An aspartate sits on a loop just past the end of a strand, its carboxylate ready to accept hydrogen bonds or pair with a charge. It belongs to our target, a bacterial intein C-terminal splicing domain-containing protein, and the binder is a nanobody.

Target: MDYYQIPSLSSVYLEDSYVLAIHEHDDRLVFDLDVVLTENHPFYNQPKEGEQYCYKRALLRFSGVSYIEWVHRRFVKFTDAAGESDYGNIDVFSKEGDCCALAGDWGEVKVKCSTIELTFVDYD

Starting nanobody: EVQLVESGGGLVQAGGSLGLSCSASGLTFSNYRMGWYRQAPGKQREFVARISIAGYAVYADTVKGRFTISRDNAKNTVYLQMNSLKPEDTAVYYCSSPARGSPDYWGQGTLVTVSS

In silico complex, binder last:
């Protein structure tokens, strides 16, 4: 199934979203994102001058994790001309049952979890 | 100085195919994400395709299944193979190095015209 069929992810574009950090805890896997919102998202604003998309800081949380498998990891930062950094995008996100596979320039991970949520960090 | 130079644009009949190339210099090409954007007359520039360092490709919905992005790090070159071309694909195609917000570098562009 495609990620946009997941209710919390139905109005975002993960492929164009930037991974700022990845955190693992005992039962959680969390992606710290600069997430692209589509026009249908409740928090959508007009893109800033010079930006193609509306970006918002958010945490993609996988909770109730029973299984994590890193096929590989690559923690190499990309720093742009303005000095902003990221680890790449979420280029692959697929879900079959409670198993998810995610991949990008930061690596490839398989995770089995009970809950997937997107939580926005800077809501001012 | 970073330079991105597109080539391969031209006139093609609808249903035809065309391959674009972008040669990069002044950067360590294998460390850069690469992409293609296009701008039709009177319209805003739009995303077409992106390829990550690891080789993951992402496409705009309007071109998915018809266009293929690839890269050759040995030649410092990114390619866009365009198949099943339509008149609405007519645009100036730009090579870029995608970054957060806006890409850092842009090519001069190459014109693709698709006639009916």
């Amino acid at each position: 199934m495609d990620y946009y069929q997941i209710p919390s992810l139905s109005s975002v574009y993960l492929e164009d979203s930037y991974v700022l950090a990845i955190h693992e805890h005992d039962d959680r896997l969390v992606f710290d994102l600069d997430v692209v919102l589509t026009e249908n998202h409740p928090f959508y604003n007009q893109p800033k001058e010079g930006e193609q998309y509306c970006y918002k800081r958010a945490l993609l949380r996988f909770s109730g994790v029973s299984y994590i498998e890193w096929v590989h990891r690559r923690f190499v930062k990309f720093t742009d001309a303005a000095g902003e950094s990221d680890y790449g995008n979420i280029d692959v996100f697929s879900k079959e049952g409670d198993c998810c596979a995610l991949a990008g320039d930061w690596g490839e991970v398989k995770v089995k979890c009970s809950t997937i949520e997107l939580t926005f960090v800077d809501y001012d | 100085e970073v330079q991105l130079v597109e080539s391969g644009g031209g006139l093609v009949q609808a249903g035809g195919s065309l391959g674009l190339s972008c040669s990069a210099s002044g950067l360590t090409f294998s460390n850069y994400r690469m992409g293609w954007y296009r701008q039709a007359p009177g319209k805003q520039r739009e995303f077409v395709a992106r390829i990550s360092i690891a080789g993951y490709a992402v496409y705009a919905d309007t071109v998915k299944g018809r266009f293929t992005i690839s890269r050759d790090n040995a030649k410092n070159t990114v390619y866009l193979q365009m198949n099943s071309l339509k008149p609405e694909d007519t645009a100036v195609y730009y090579c870029s190095s995608p970054a957060r917000g806006s890409p850092d570098y842009w090519g001069q562009g190459t014109l693709v015209t698709v006639s009916s």

Every structure and outcome here is a computed prediction, untested in the lab. Numbering runs sequentially along each chain, with no antibody scheme. Each round makes substitutions in the best design so far, the parent.

Round 1 changes isoleucine 53 to tyrosine in the nanobody's CDR2 loop and serine 102 to lysine in CDR3, and the pair is expected to hurt. Neither the starting design nor the variant docks convincingly, so there are no reliable contacts to explain the difference.

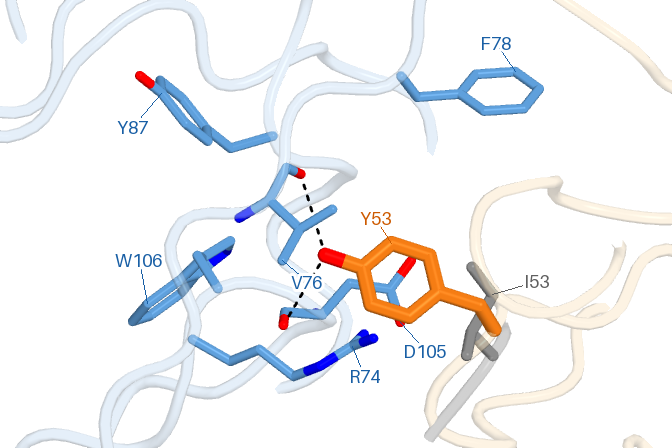
Isoleucine 53 to tyrosine near target Arg74, Phe78 and Asp105, with the old side chain gray, the new one orange and target residues blue. These views use one predicted model apiece and draw its polar contacts as dashes; the text counts only contacts that most of the models share.

Round 2 combines isoleucine 53 to arginine, glycine 101 to arginine and serine 102 to proline. Together they are predicted to stabilize the complex, and this becomes the parent. A defined pose now appears. Binder Arg53 lies against target Phe78 and forms a salt bridge with Asp86, both on strands, while its backbone hydrogen bonds to the loop aspartate, Asp105. In CDR3, Arg101 pairs with target Glu51 and Glu84, and Pro102 rests on that same Glu51. Added positive charge plausibly suits this acidic surface, though the three substitutions share the credit.

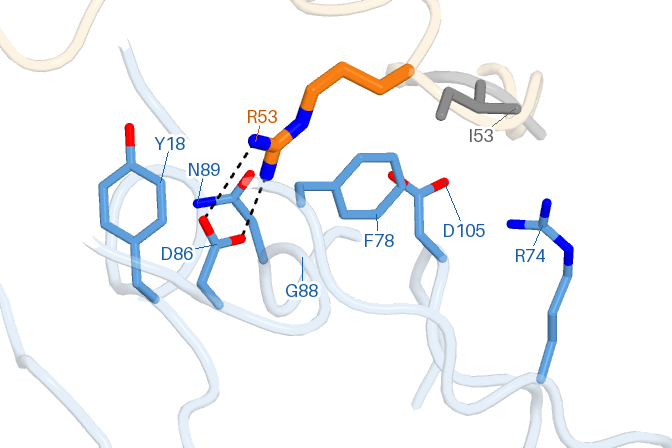
Isoleucine 53 to arginine, with target Phe78, Asp86 and Asp105.

In round 3, arginine 33 to asparagine in CDR1, arginine 100 to lysine and aspartate 104 to serine are predicted to be deleterious. In the parent, binder Arg33 pairs with Asp16 on a target helix, and binder Arg100 engages target Asp34, Glu51 and Glu84. Binder Asp104 only grazes target Gln52. The variant has no dependable pose, perhaps because asparagine lacks the charge and lysine is less able to span several acids.

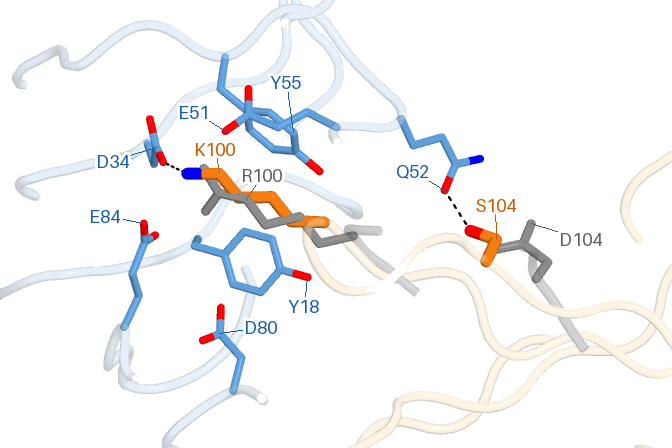
Arginine 100 to lysine and aspartate 104 to serine, with target Asp34, Glu51, Gln52 and Glu84.

Round 4 makes one substitution, arginine 53 to lysine, which is predicted to destabilize the complex severely. The model can no longer place the binder with confidence. Since the charge is unchanged, the likely cause is shape: arginine's flat guanidinium group can both lie on target Phe78 and hydrogen bond with Asp86, a double role that lysine's compact amine fills poorly.

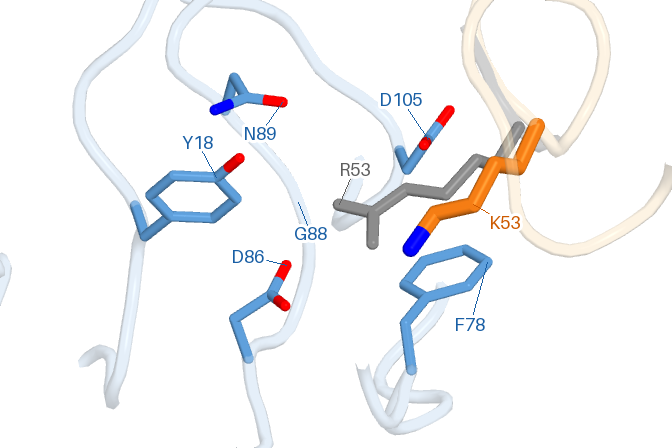
Arginine 53 to lysine, laid onto the parent's pose beside target Phe78, Asp86 and Asp105.

Round 5 brings alanine 54 to phenylalanine, tyrosine 56 to aspartate and arginine 101 to lysine, and is far inferior by the score. The parent's Ala54 fits against target Asp105, its Tyr56 covers target Asp91, Val92 and Ala103, and its Arg101 pairs with two glutamates. No clear docking survives. Crowding at 54 or an acid facing acids at 56 could be responsible, but neither is tested alone.

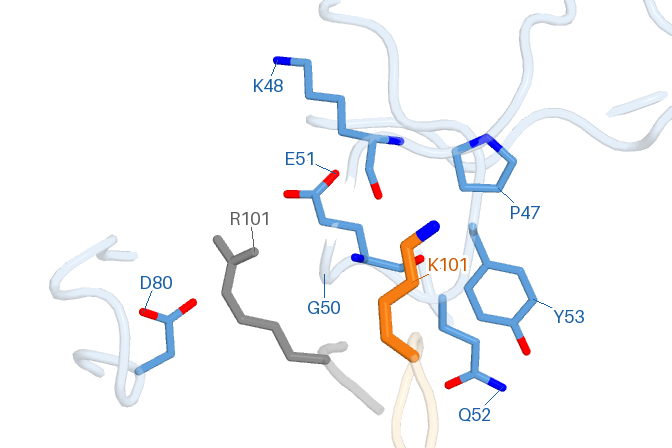
Arginine 101 to lysine, laid onto the parent's pose near target Lys48, Glu51 and Gln52.

Arginine 33 to leucine, arginine 50 to glycine and arginine 100 to tyrosine make up round 6, which is expected to hurt badly. These binder arginines supply salt bridges to target Asp16, to Asp91, and to the Asp34, Glu51 and Glu84 cluster, respectively. With all three charges gone the pose becomes uncertain, as one might expect of an interface that leans on ion pairs.

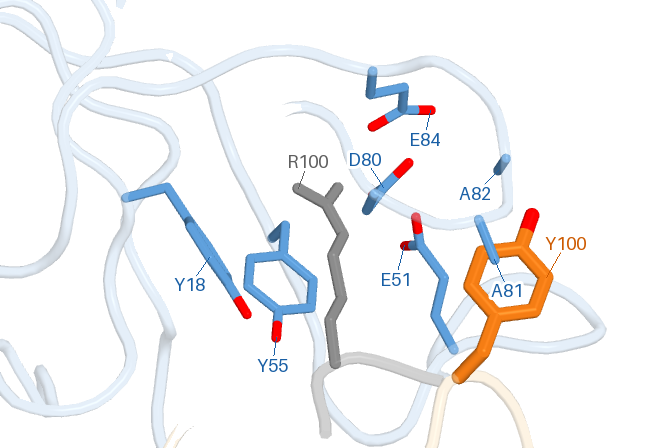
Arginine 100 to tyrosine, laid onto the parent's pose among target Tyr18, Glu51, Tyr55 and Glu84.

Round 7 changes aspartate 104 to asparagine in CDR3. It is predicted to be beneficial and is carried forward. The residue itself only trades a faint contact with target Gln52 for one with Gly50. Nearby, binder Arg100 gains a hydrogen bond to the backbone of target Ser85, and binder Pro103 settles against target Ala81. The amide keeps aspartate's size without its charge, which probably eases repulsion from the acidic target.

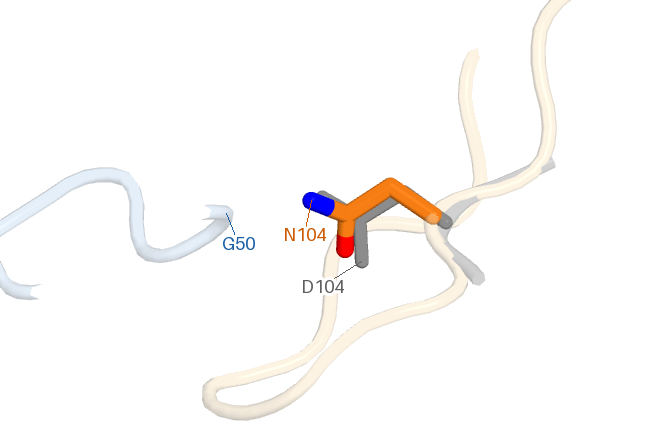
Aspartate 104 to asparagine near target Gly50, with the old binder laid onto the new pose.

In round 8, serine 52 to glycine in CDR2 is expected to help, and joins the parent. The serine only brushes target Asp91 and Asp105, and the glycine just the latter, but the pose shifts. The backbones of binder Ala54 and Gly55 gain hydrogen bonds to target Arg74 and Asp105, respectively, and binder Arg33 gains one to the backbone of target Glu15. Salt bridges from binder Arg50 to target Asp16 and binder Arg53 to target Asp105 are lost. Glycine may let the loop fit its backbone more snugly around Asp105.

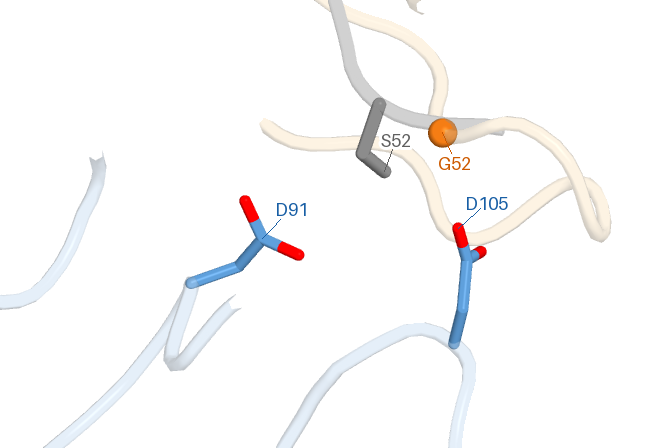
Serine 52 to glycine, with target Asp91 and Asp105.

Round 9 pairs alanine 54 to lysine with proline 102 to arginine, and is predicted to be strongly deleterious. In the parent, Ala54 tucks against target Phe78 and Asp105, and Pro102 against target Glu51 and Gln52. The variant finds no reliable pose. A lysine at 54 may be too long, or too near target Arg74. Extra positive charge evidently does not suit every position.

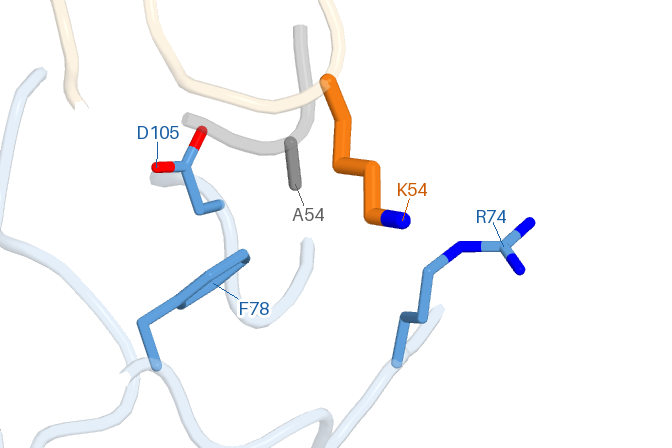
Alanine 54 to lysine, with target Arg74, Phe78 and Asp105.

Round 10, asparagine 31 to serine in CDR1 with alanine 99 to valine in CDR3, is predicted to be neutral, and the parent stays. Both positions lie at the fringe. Before and after, binder residue 31 just reaches target Thr79 and binder residue 99 skims target Gln52.

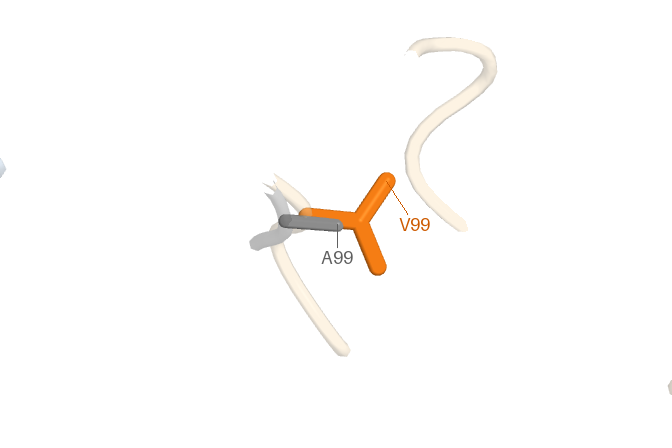
Alanine 99 to valine, with no target residue close enough to draw.

Round 11 tries alanine 99 to threonine and asparagine 104 to glycine, a combination inferior by the score. Threonine keeps alanine's light contacts with target Tyr18 and Gln52. The parent's Asn104, however, now hydrogen bonds to Gln52, and glycine makes no lasting contact. That loss may outweigh new packing between binder Pro102 and target Gly50.

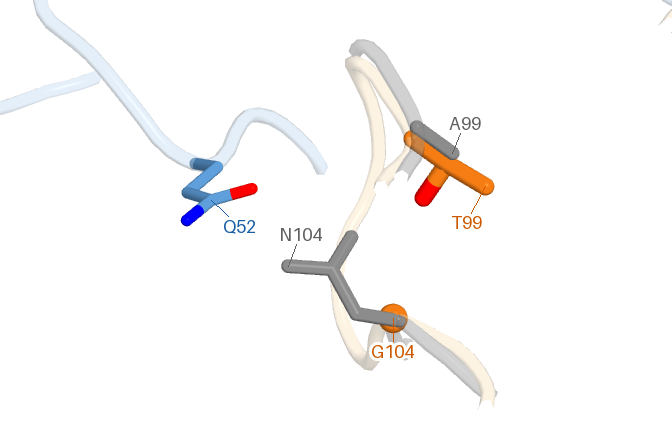
Alanine 99 to threonine and asparagine 104 to glycine, with target Gln52.

In round 12, alanine 54 to glutamate and tyrosine 56 to valine are predicted to destabilize the complex greatly. The parent's Tyr56 spreads across target Asp91, Val92, Ala103, Gly104 and Asp105, more than a valine could cover. Glutamate at 54 would also put a negative charge beside Asp105. Either could explain why the docking becomes uncertain.

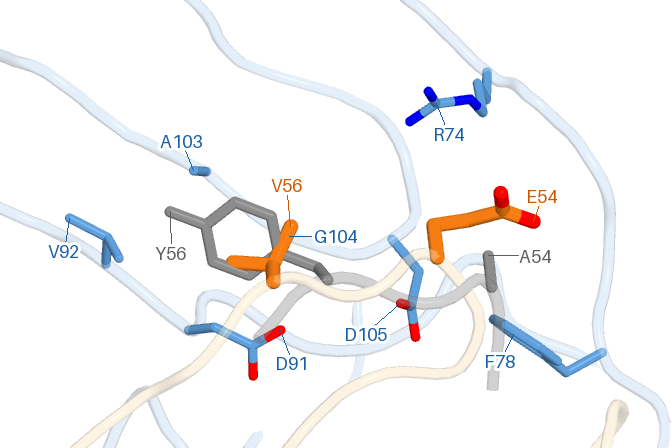
Tyrosine 56 to valine and alanine 54 to glutamate, with target Phe78, Asp91, Val92 and Asp105.

Round 13 changes alanine 99 to glycine and proline 102 to serine. The result is superior by the score and becomes the parent. Position 99 remains marginal, but where binder Pro102 leaned on target Glu51 and Gln52, Ser102 makes a backbone-to-backbone hydrogen bond with Gln52. Binder Arg100 rearranges, giving up contacts with target Glu51, Gln52 and Tyr55 for packing against Asp34, a salt bridge with Asp80 and a hydrogen bond to the Ser85 backbone. Both substitutions loosen the backbone, which may let CDR3 reseat itself.

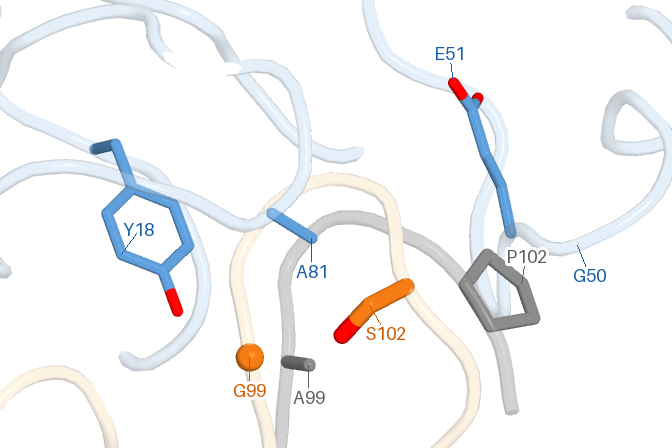
Proline 102 to serine and alanine 99 to glycine near target Tyr18, Gly50 and Glu51, with the old binder laid onto the new pose.

Serine 102 to arginine and asparagine 104 to glycine, in round 14, are expected to hurt. The backbone hydrogen bond from binder position 102 moves from target Gln52 to Gly50, and the glycine loses asparagine's contact with Gln52. Binder Arg100 also lets go of target Asp80 and Ser85, suggesting that the cost spreads along the loop.

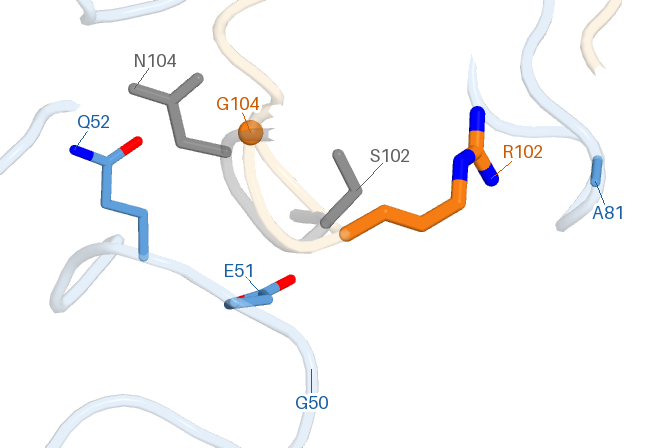
Serine 102 to arginine and asparagine 104 to glycine, with target Gly50, Glu51 and Gln52.

Round 15 changes only glycine 99 to isoleucine and is predicted to be deleterious. Either residue scarcely meets target Tyr18, so the effect is probably indirect. Binder Arg100 loses its salt bridge with target Asp80, while it and binder Arg101 pick up contacts with target Glu84. A bulky, branched side chain may redirect its neighbors.

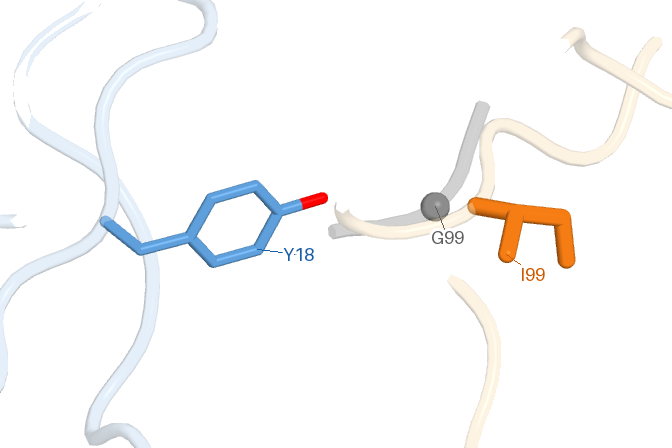
Glycine 99 to isoleucine, with target Tyr18.

In round 16, arginine 101 to leucine comes out about level by the score, and the parent is kept. The arginine forms salt bridges with target Asp34 and Glu51 but sits near the positive Lys48. Leucine instead rests on target Ala81 and Ala82, with a backbone hydrogen bond to Gln52. The new contacts and relief from repulsion appear to offset the lost ion pairs.

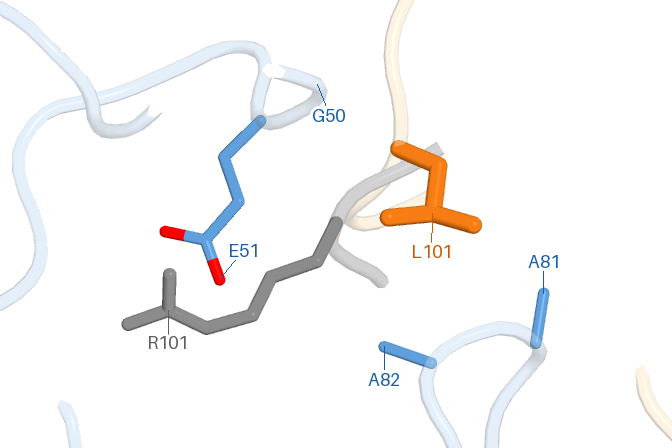
Arginine 101 to leucine near target Glu51, Ala81 and Ala82, with the old binder laid onto the new pose.

Round 17, arginine 53 to tyrosine, is predicted to destabilize the complex. The ring lies against target Phe78, Asp86 and Gly88, and the backbone bond to Asp105 remains, but the salt bridge with Asp86 becomes an ordinary hydrogen bond. Binder Arg100 also loses packing against target Tyr18 and its pairing with Asp34. Tyrosine keeps a pose where lysine, in an earlier parent, does not, which suggests that this spot favors flatness and charge together.

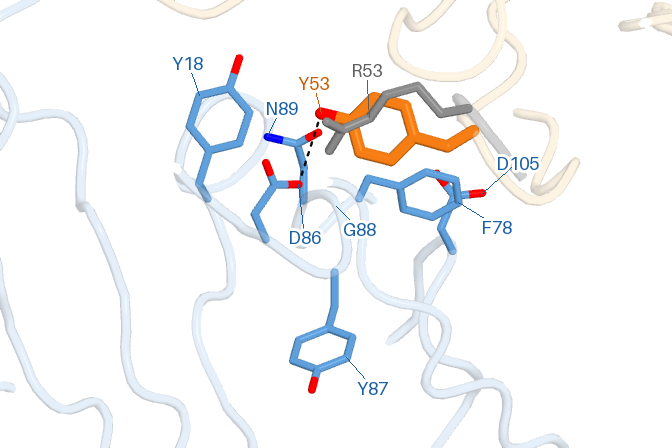
Arginine 53 to tyrosine, with target Phe78, Asp86, Gly88 and Asp105.

Round 18 changes alanine 57 to threonine in CDR2, which is predicted to be neutral and is not kept. Neither side chain stays in contact with the target, so the added hydroxyl has no evident partner there.

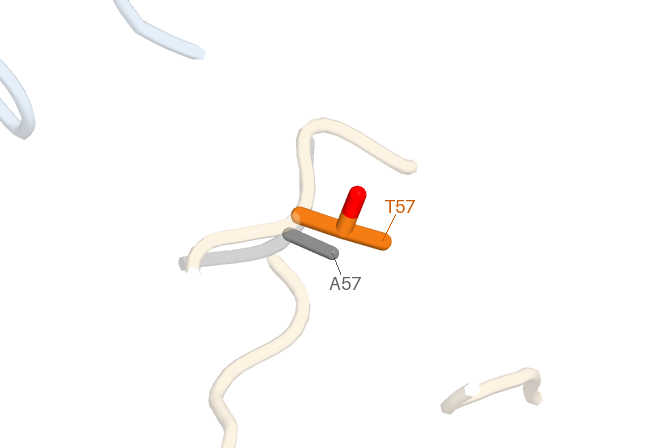
Alanine 57 to threonine, with no target residue near enough to show.

The best design is the one from round 13, far superior to the start by the score and with a confidently predicted interface. It carries serine 52 to glycine, isoleucine 53 to arginine, alanine 99 to glycine, glycine 101 to arginine and aspartate 104 to asparagine. Position 102 is back to its original serine.

Final nanobody: EVQLVESGGGLVQAGGSLGLSCSASGLTFSNYRMGWYRQAPGKQREFVARIGRAGYAVYADTVKGRFTISRDNAKNTVYLQMNSLKPEDTAVYYCSSPGRRSPNYWGQGTLVTVSS

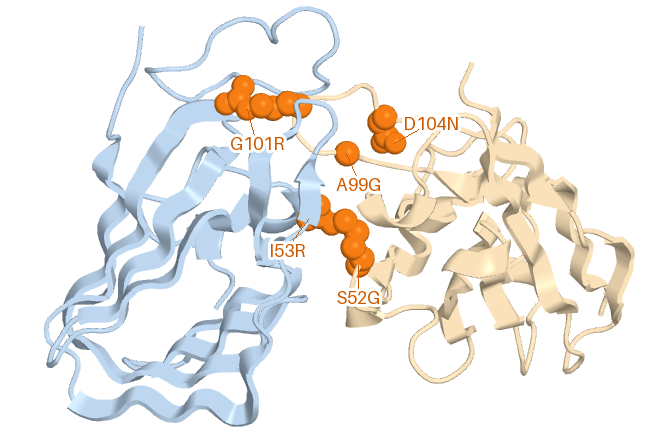
The whole final complex, with the target pale blue, the binder pale orange and side chains that differ from the start as orange spheres.

Against this target, the predictions favor well-placed arginines and a close-fitting CDR2. Binder residues 53 to 56 all offer backbone hydrogen bonds to target Asp105. That stretch does best with glycine at 52, arginine at 53 to meet target Phe78 and Asp86, a small residue at 54 and tyrosine's broad ring at 56. Binder Arg33 pairs with target Asp16, binder Arg50 with target Asp91, and binder Arg100 with target Asp34 and Asp80. The case for these three arginines, as for positions 54 and 56, rests on contacts and combined substitutions.

In CDR3, the predictions favor glycine at 99 together with serine at 102, and a neutral asparagine at 104, while 101 accepts arginine or leucine. They argue against lysine or tyrosine at 53, bulk or charge at 54, isoleucine at 99, acidic side chains facing the target's acids, and stripping away the arginines at 33, 50 and 100.